User: The target is spermine N(1)-acetyltransferase 1 from Sauria: MSSNSLNRFRVRPAEPRDCTEILRLIKELAAFENMPNAVKVTETDLLRDGFGSRPFFQCLIAEANKDDAMQETDIVGFAMYYYTYDPWIGKLLYLEDFYVMDEYRGWGIGTELLKRLSQQSKPTAAACISLLLFGTSHL
The starting nanobody, numbered sequentially along the chain: EVQLVESGGGVVQPGGSLRLSCVASRIDYDLALVAWYRQTPGNQRDWLATIILDTPVRYADSVKGRFTVSRDNAKNTVYLQMNSLRPEDTALYYCRDMVGLYWGQGTLVTVSS

The two are predicted to dock like this:
């Protein structure tokens, strides 16, 4: 018997209104990796590049409930990704950045984000998720 | 609190093989997104491979074809199988949980005659 009584968070596609919080989380990840000055992207860039007519990336966010009345949620994690095309394999999902705030780890948020991305990629041959981890590309 | 523990390091001759293991200190902690790294003295940690759930593993060019990452979900364990080892593979090997950003303490691999 699985327990579904612990719905303390949900995962959804990001919307333009989330750009402020997404940028905050990007900066938190960079600071955790000792690269606080590495983030060049602005909120305006995120709006233009992720939510315009031809988005360059997509993003899932995680919301944690502060109050069971569901009036307040915190944006506590994100997964930024994009699709590319491999002429032998087909559509590939590339996970660019992935982060969950420390205080919300152990809640299963990260696992749910990854499961949603895996489900999105399965209708094609592109079950290949590639991760370009923050910090490793700045050497 | 979650800790990662690598094991399986040791001394091996060139051309040999080792299998490293990565486990979480909490049985109920999912290792859904794990990366392997290695580090030589005086250098930054080098990324080697990443496994995400049951998706195909991505490898760094330097180890592609020689190293294989796998997962045993029943044991909540991630493995790094290292074959055709070379002296330049000598390093401290780490697993990292990329969901919680936890590092392990590392396990030493020495490839020498």
């Amino acid at each position: 018997m699985s327990s579904n009584s612990l719905n303390r968070f949900r995962v959804r596609p990001a919307e333009p209104r989330d750009c402020t919080e997404i940028l905050r989380l990007i900066k938190e990840l960079a600071a955790f990796e000792n690269m606080p000055n590495a983030v060049k992207v602005t909120e305006t860039d995120l709006l233009r590049d992720g939510f315009g007519s031809r988005p360059f990336f997509q993003c899932l966010i995680a919301e944690a409930n502060k109050d069971d009345a569901m009036q307040e949620t915190d944006i506590v994690g994100f997964a930024m990704y994009y699709y590319t095309y491999d002429p032998w394999i087909g559509k590939l999902l590339y996970l660019e950045d992935f982060y969950v705030m420390d205080e919300y780890r152990g809640w299963g948020i990260g696992t749910e984000l990854l499961k949603r991305l895996s489900q999105q990629s399965k209708p094609t041959a592109a079950a290949c998720i590639s991760l370009l981890l923050f910090g490793t590309s700045h050497l | 609190e979650v800790q990662l523990v690598e094991s399986g390091g040791g001394v091996v001759q060139p051309g040999g093989s080792l299998r490293l293991s990565c486990v979480a200190s909490r049985i109920d902690y999912d290792l859904a997104l794990v990366a392997w790294y290695r580090q030589t003295p005086g250098n930054q940690r080098d990324w080697l491979a990443t496994i995400i759930l049951d998706t195909p593993v991505r490898y760094a060019d330097s180890v592609k074809g020689r190293f294989t990452v796998s997962r045993d979900n029943a044991k909540n364990t991630v493995y790094l199988q290292m074959n055709s080892l070379r002296p330049e593979d000598t390093a401290l090997y780490y697993c990292r949980d990329m969901v919680g950003l936890y590092w392990g303490q590392g396990t030493l691999v020495t490839v020498s005659s």

Advisor: All structures and binding changes discussed here are computed predictions, not measurements.

User: Would T55V hurt how this binder sticks to the target?

Advisor: No, the predicted effect is negligible. In CDR2, T55 rests against target I129, while the similarly sized valine only grazes target A127. Binder L33 also loses target L131. The starting design remains the incumbent.

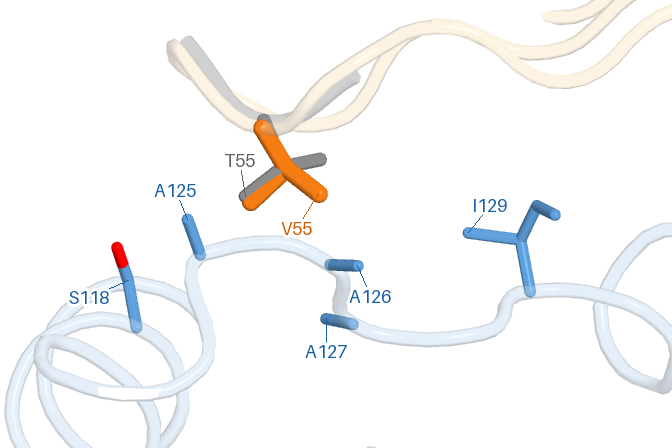
T55V near target A127 and I129, with the old side chain gray, the new one orange and target residues blue. Throughout, dashed lines are the polar contacts of just the one model drawn; the text counts only contacts that most of the models share.

User: If the binder carried L33Y+T55W, would binding get stronger?

Advisor: Yes, it is predicted to strengthen, making this mutant the incumbent. In CDR1, Y33 keeps leucine's contacts with target F98 and L114, though not L131. W55 trades target I129 for the helix bearing L117 and S118, lying against both and hydrogen-bonding to S118. The pose shifts, and binder R58 loses its hydrogen bond to target S130. Large aromatics plausibly cover this mostly nonpolar surface better, but either substitution could be responsible.

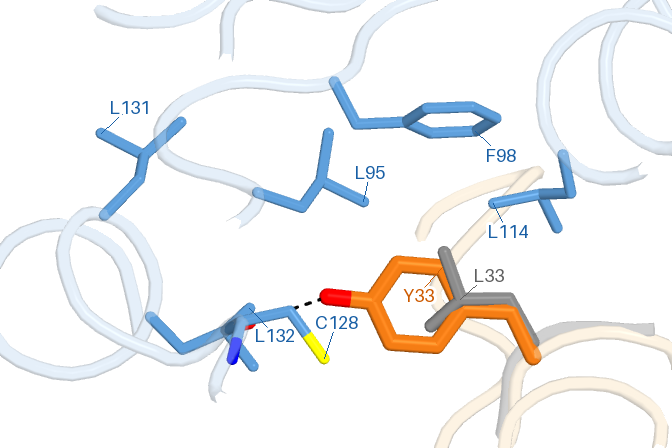
L33Y beside target L95, F98 and L114.

User: Could L53A+R58K weaken the interaction?

Advisor: Yes, it likely does, so the incumbent stays. In CDR2, L53 leans on target L114 and K115, whereas alanine just brushes S118. R58 only skims target A127, and lysine finds no lasting partner. Binder M98 picks up target F134. Losing leucine's packing seems the likelier cost, though the two changes aren't separated.

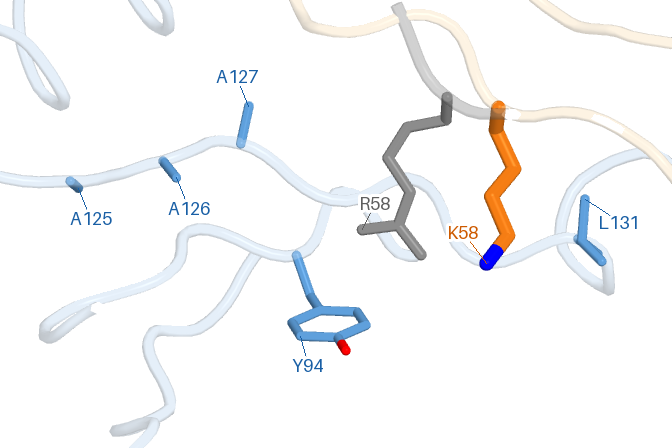
R58K near target A126, A127 and L131.

User: Should W55S bind worse than the incumbent?

Advisor: Yes, worse in the prediction, so tryptophan stays. Serine keeps neither the packing on target L117 and S118 nor the hydrogen bond, presumably because it is too short. This single change suggests that W55 matters in its own right.

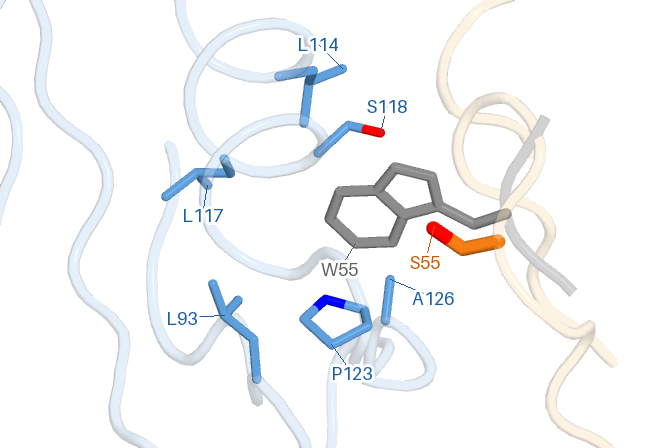
W55S near target L114, L117 and S118.

User: Would D30G+I52L hurt binding?

Advisor: No, it probably makes little difference, and neither substitution is kept. Glycine removes CDR1's hydrogen bond from D30 to target T111, while L52 in CDR2 keeps target L114 and adds I129. In the shifted pose, binder W47, W55 and R58 gain target L131, L93 and C128, respectively, but W55 lets go of target S118 and L53 of target K115. Gains and losses may cancel.

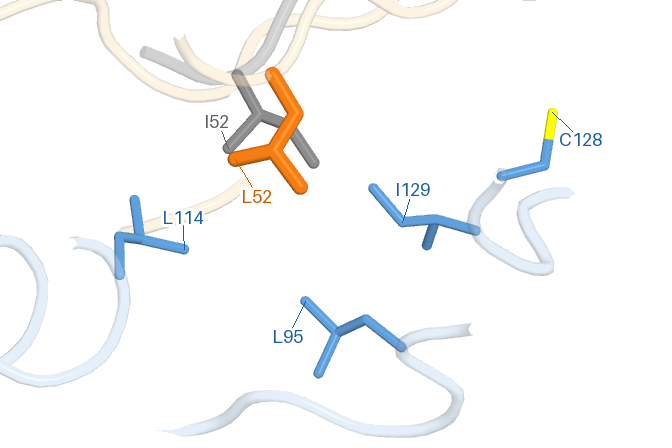
I52L beside target L114, C128 and I129.

User: With W55L, would binding get stronger?

Advisor: No, it is expected to weaken instead, and the incumbent stands. The pose moves, and leucine loses target L117 and makes only glancing contact with S118, to which its side chain cannot hydrogen-bond. Being hydrophobic is apparently not enough here.

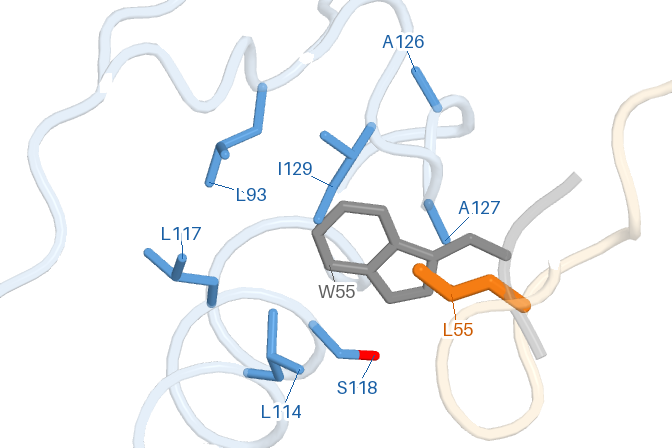
W55L near target L117 and S118.

User: Could Y33G+L101V weaken the interaction?

Advisor: Yes, the prediction is weaker, so both are dropped. Glycine gives up tyrosine's contacts with target F98 and L114, while V101 in CDR3 still meets target F32. As the pose shifts, binder R96 gains a hydrogen bond to the backbone of target F134, and binder G100 loses its backbone hydrogen bond to target R105. Removing the ring is the more obvious suspect, but valine may contribute.

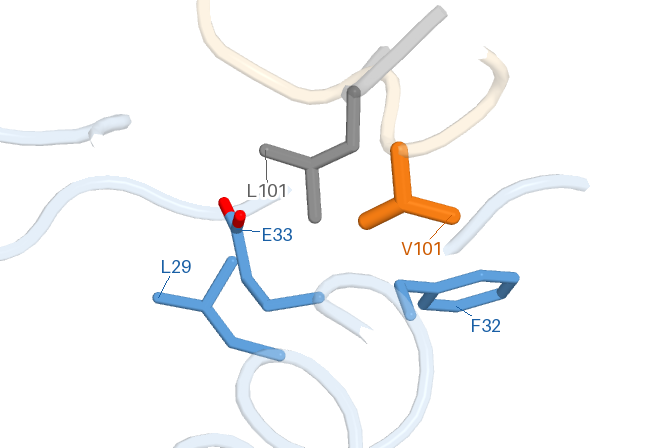
L101V near target L29, F32 and E33, with the old binder laid onto the new pose.

User: Should W55Y bind worse than the incumbent?

Advisor: Yes, it is predicted to be far worse and is set aside. The mutant cannot be placed reliably on the target, so no contacts explain the drop. Tyrosine is aromatic and can donate a hydrogen bond, which suggests that tryptophan's particular shape matters.

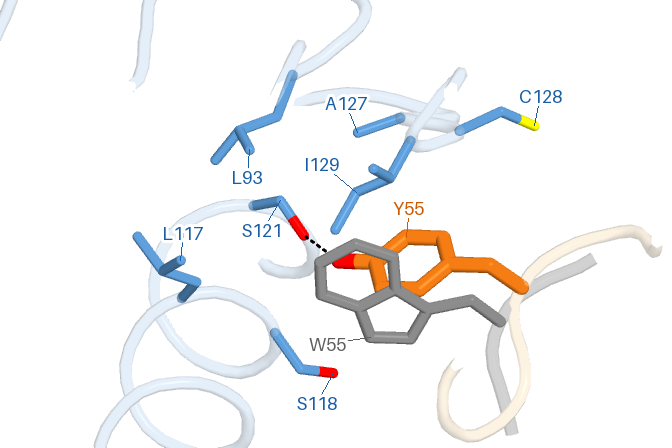
W55Y near target L117, S118 and S121.

User: Would A32S+W55S hurt binding?

Advisor: Yes, it's predicted to hurt, so the incumbent remains. In CDR1, A32 lightly touches target T111 and L114, and serine there forms a hydrogen bond to T111. But the pose shifts, and S55 again has no stable contact. The new bond seemingly cannot make up for the missing tryptophan.

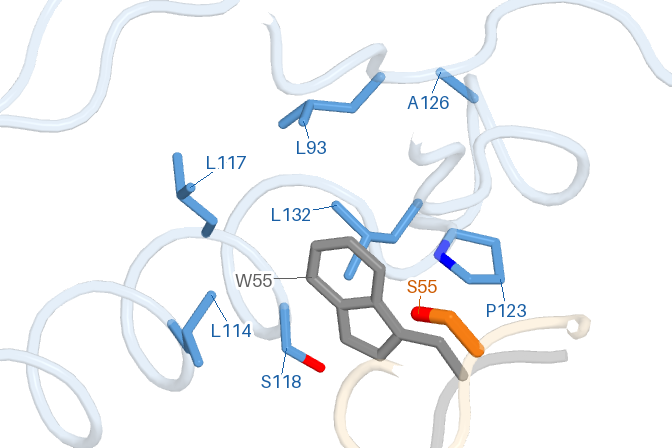
W55S near target L114, L117 and S118.

User: If the binder carried W55Q, would it bind more tightly?

Advisor: No, predicted binding weakens, and W55 is retained. In a shifted pose, glutamine hydrogen-bonds to target S118 and the backbone of I129, and rests against I129, but loses L117. Since the S118 bond survives, tryptophan's value probably lies more in its broad packing surface.

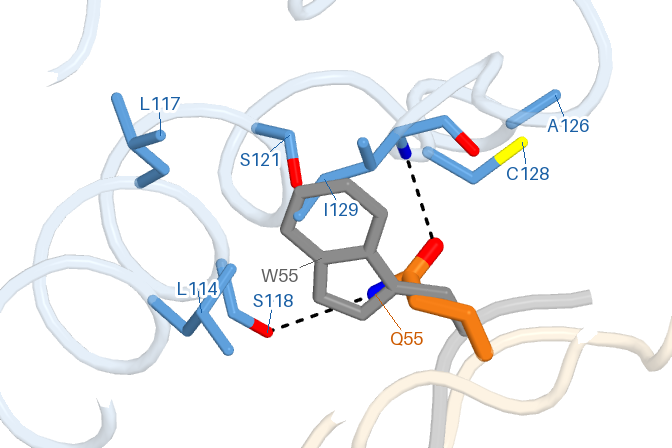
W55Q near target L117, S118 and I129.

User: Could Y29D weaken the interaction?

Advisor: Unlikely; it is predicted to strengthen it, and this mutant becomes the incumbent. Neither tyrosine nor aspartate at this CDR1 position touches the target consistently, so contacts don't explain the gain. An effect on loop shape or charge is possible.

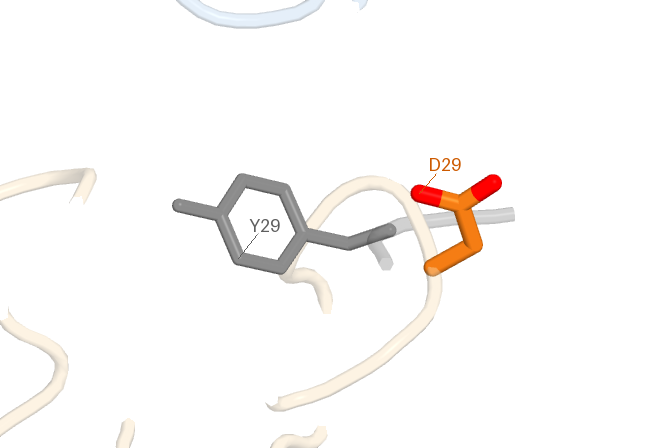
Y29D, with no target residue close enough to be drawn.

User: Should L101I bind worse than the incumbent?

Advisor: Yes, it is modelled as worse, so leucine stays. L101 sits against target F32 and Y99, while isoleucine keeps F32 but trades Y99 for L29. Binder D30 gains a hydrogen bond to target T111. Branching closer to the backbone may fit less well in this pose.

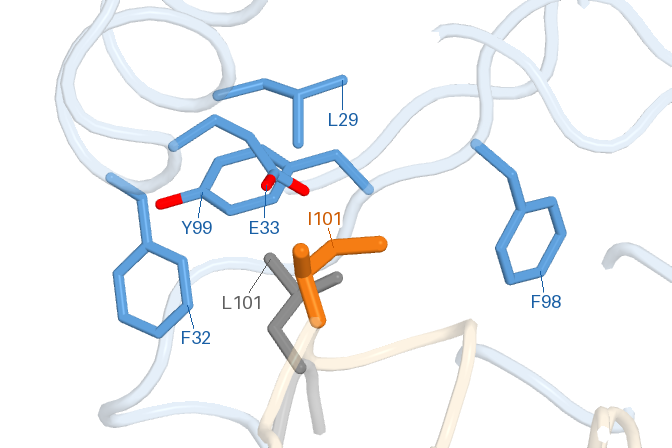
L101I beside target L29, F32 and Y99.

User: Would Y33H+P56G hurt binding?

Advisor: Yes, the predicted loss is large, and the incumbent holds. Y33 nestles against target L95, F98 and L114, but the smaller, more polar histidine keeps only L114. In CDR2, P56 grazes target A126, A127 and I129, and glycine only I129. Poorer packing and a floppier loop could both contribute.

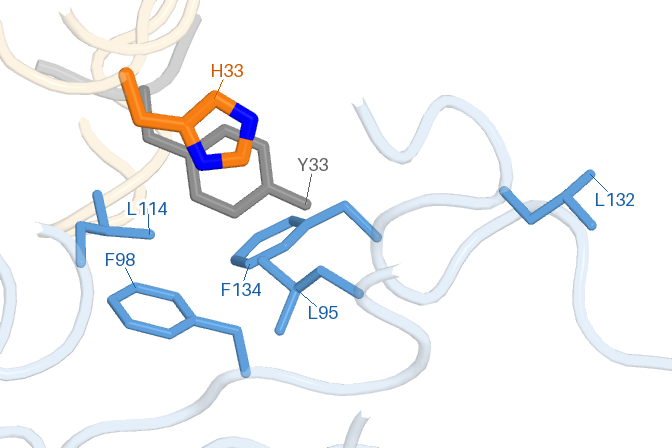
Y33H beside target L95, F98 and L114.

User: With G100Y, would binding get stronger?

Advisor: Yes, it should, by the prediction, and this mutant takes over as incumbent. In CDR3, G100 hardly touches target R105, whereas tyrosine lies against both R105 and target V100. Aromatic rings pair well with arginine, which may explain the gain. The pose shifts, and binder Q3 hydrogen-bonds to R105. Binder R26 also presses against it, bringing like charges together.

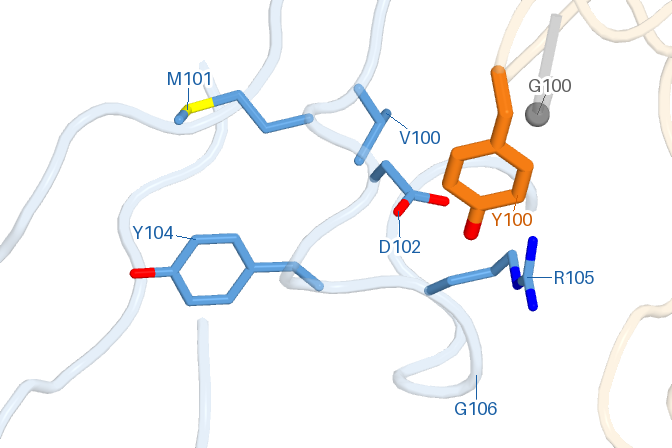
G100Y beside target V100 and R105.

User: Could R26N+L101I weaken the interaction?

Advisor: Unlikely; predicted binding improves, and both substitutions join the incumbent. In CDR1, neutral N26 only brushes target R105, removing the like-charge pairing. I101 contacts target L29, F32 and Y99, just as leucine does in this pose. Binder V2 now meets R105, and binder D29 hydrogen-bonds to the backbone of target G106. Binder Q3 loses its bond to R105, Y102 its packing there, and V99 its contact with target G110. Relief of repulsion is a plausible cause, since L101I alone is unfavorable in the earlier background, but R26N isn't isolated.

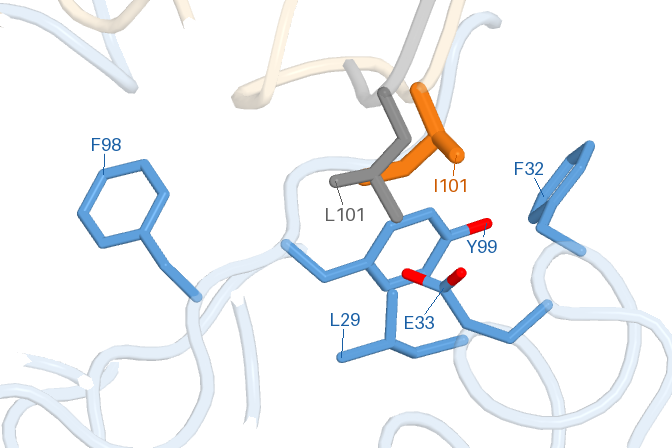
L101I beside target L29, F32 and Y99.

User: Which design is best overall?

Advisor: The last incumbent, carrying R26N+Y29D+L33Y+T55W+G100Y+L101I. It is predicted to bind far better than the start, with a confidently modelled interface.

Its sequence: EVQLVESGGGVVQPGGSLRLSCVASNIDDDLAYVAWYRQTPGNQRDWLATIILDWPVRYADSVKGRFTVSRDNAKNTVYLQMNSLRPEDTALYYCRDMVYIYWGQGTLVTVSS

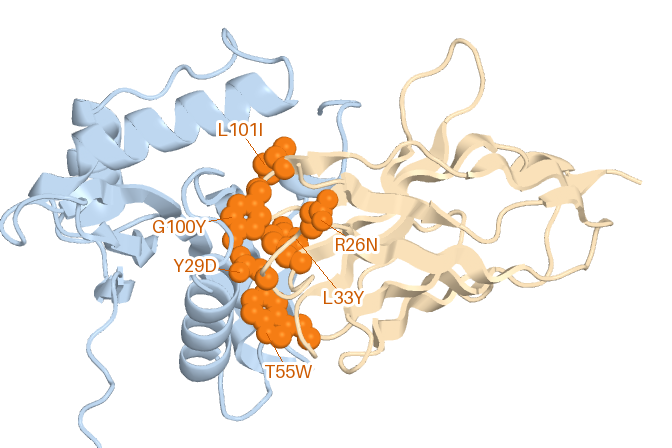
The final complex, with the target pale blue, the binder pale orange and side chains that differ from the start as orange spheres.

User: What does this target want from a binder?

Advisor: The predictions favor broad hydrophobic coverage. Binder Y33 covers target L95, F98 and L114, while I52 and L53 add aliphatic packing around L114. Position 55 favors tryptophan, which in the final design lies on target L117 without the S118 bond.

In CDR3, the favored arrangement has binder V99 against target F98 and pairing backbones with target V100, tyrosine at 100 against target R105, and an aliphatic residue at 101 against target L29, F32 and Y99. Whether leucine or isoleucine is better there may depend on context.

Polar contacts complete the modelled interface: binder R96 forms a salt bridge with target E33, binder D29 hydrogen-bonds to the backbone of target G106 and G108, and binder Y102 to target D102.

The predictions argue against replacing W55 with serine, leucine, glutamine or tyrosine. Less directly, because the evidence comes from paired substitutions, they disfavor shrinking Y33 or L53 and placing positive charge beside target R105.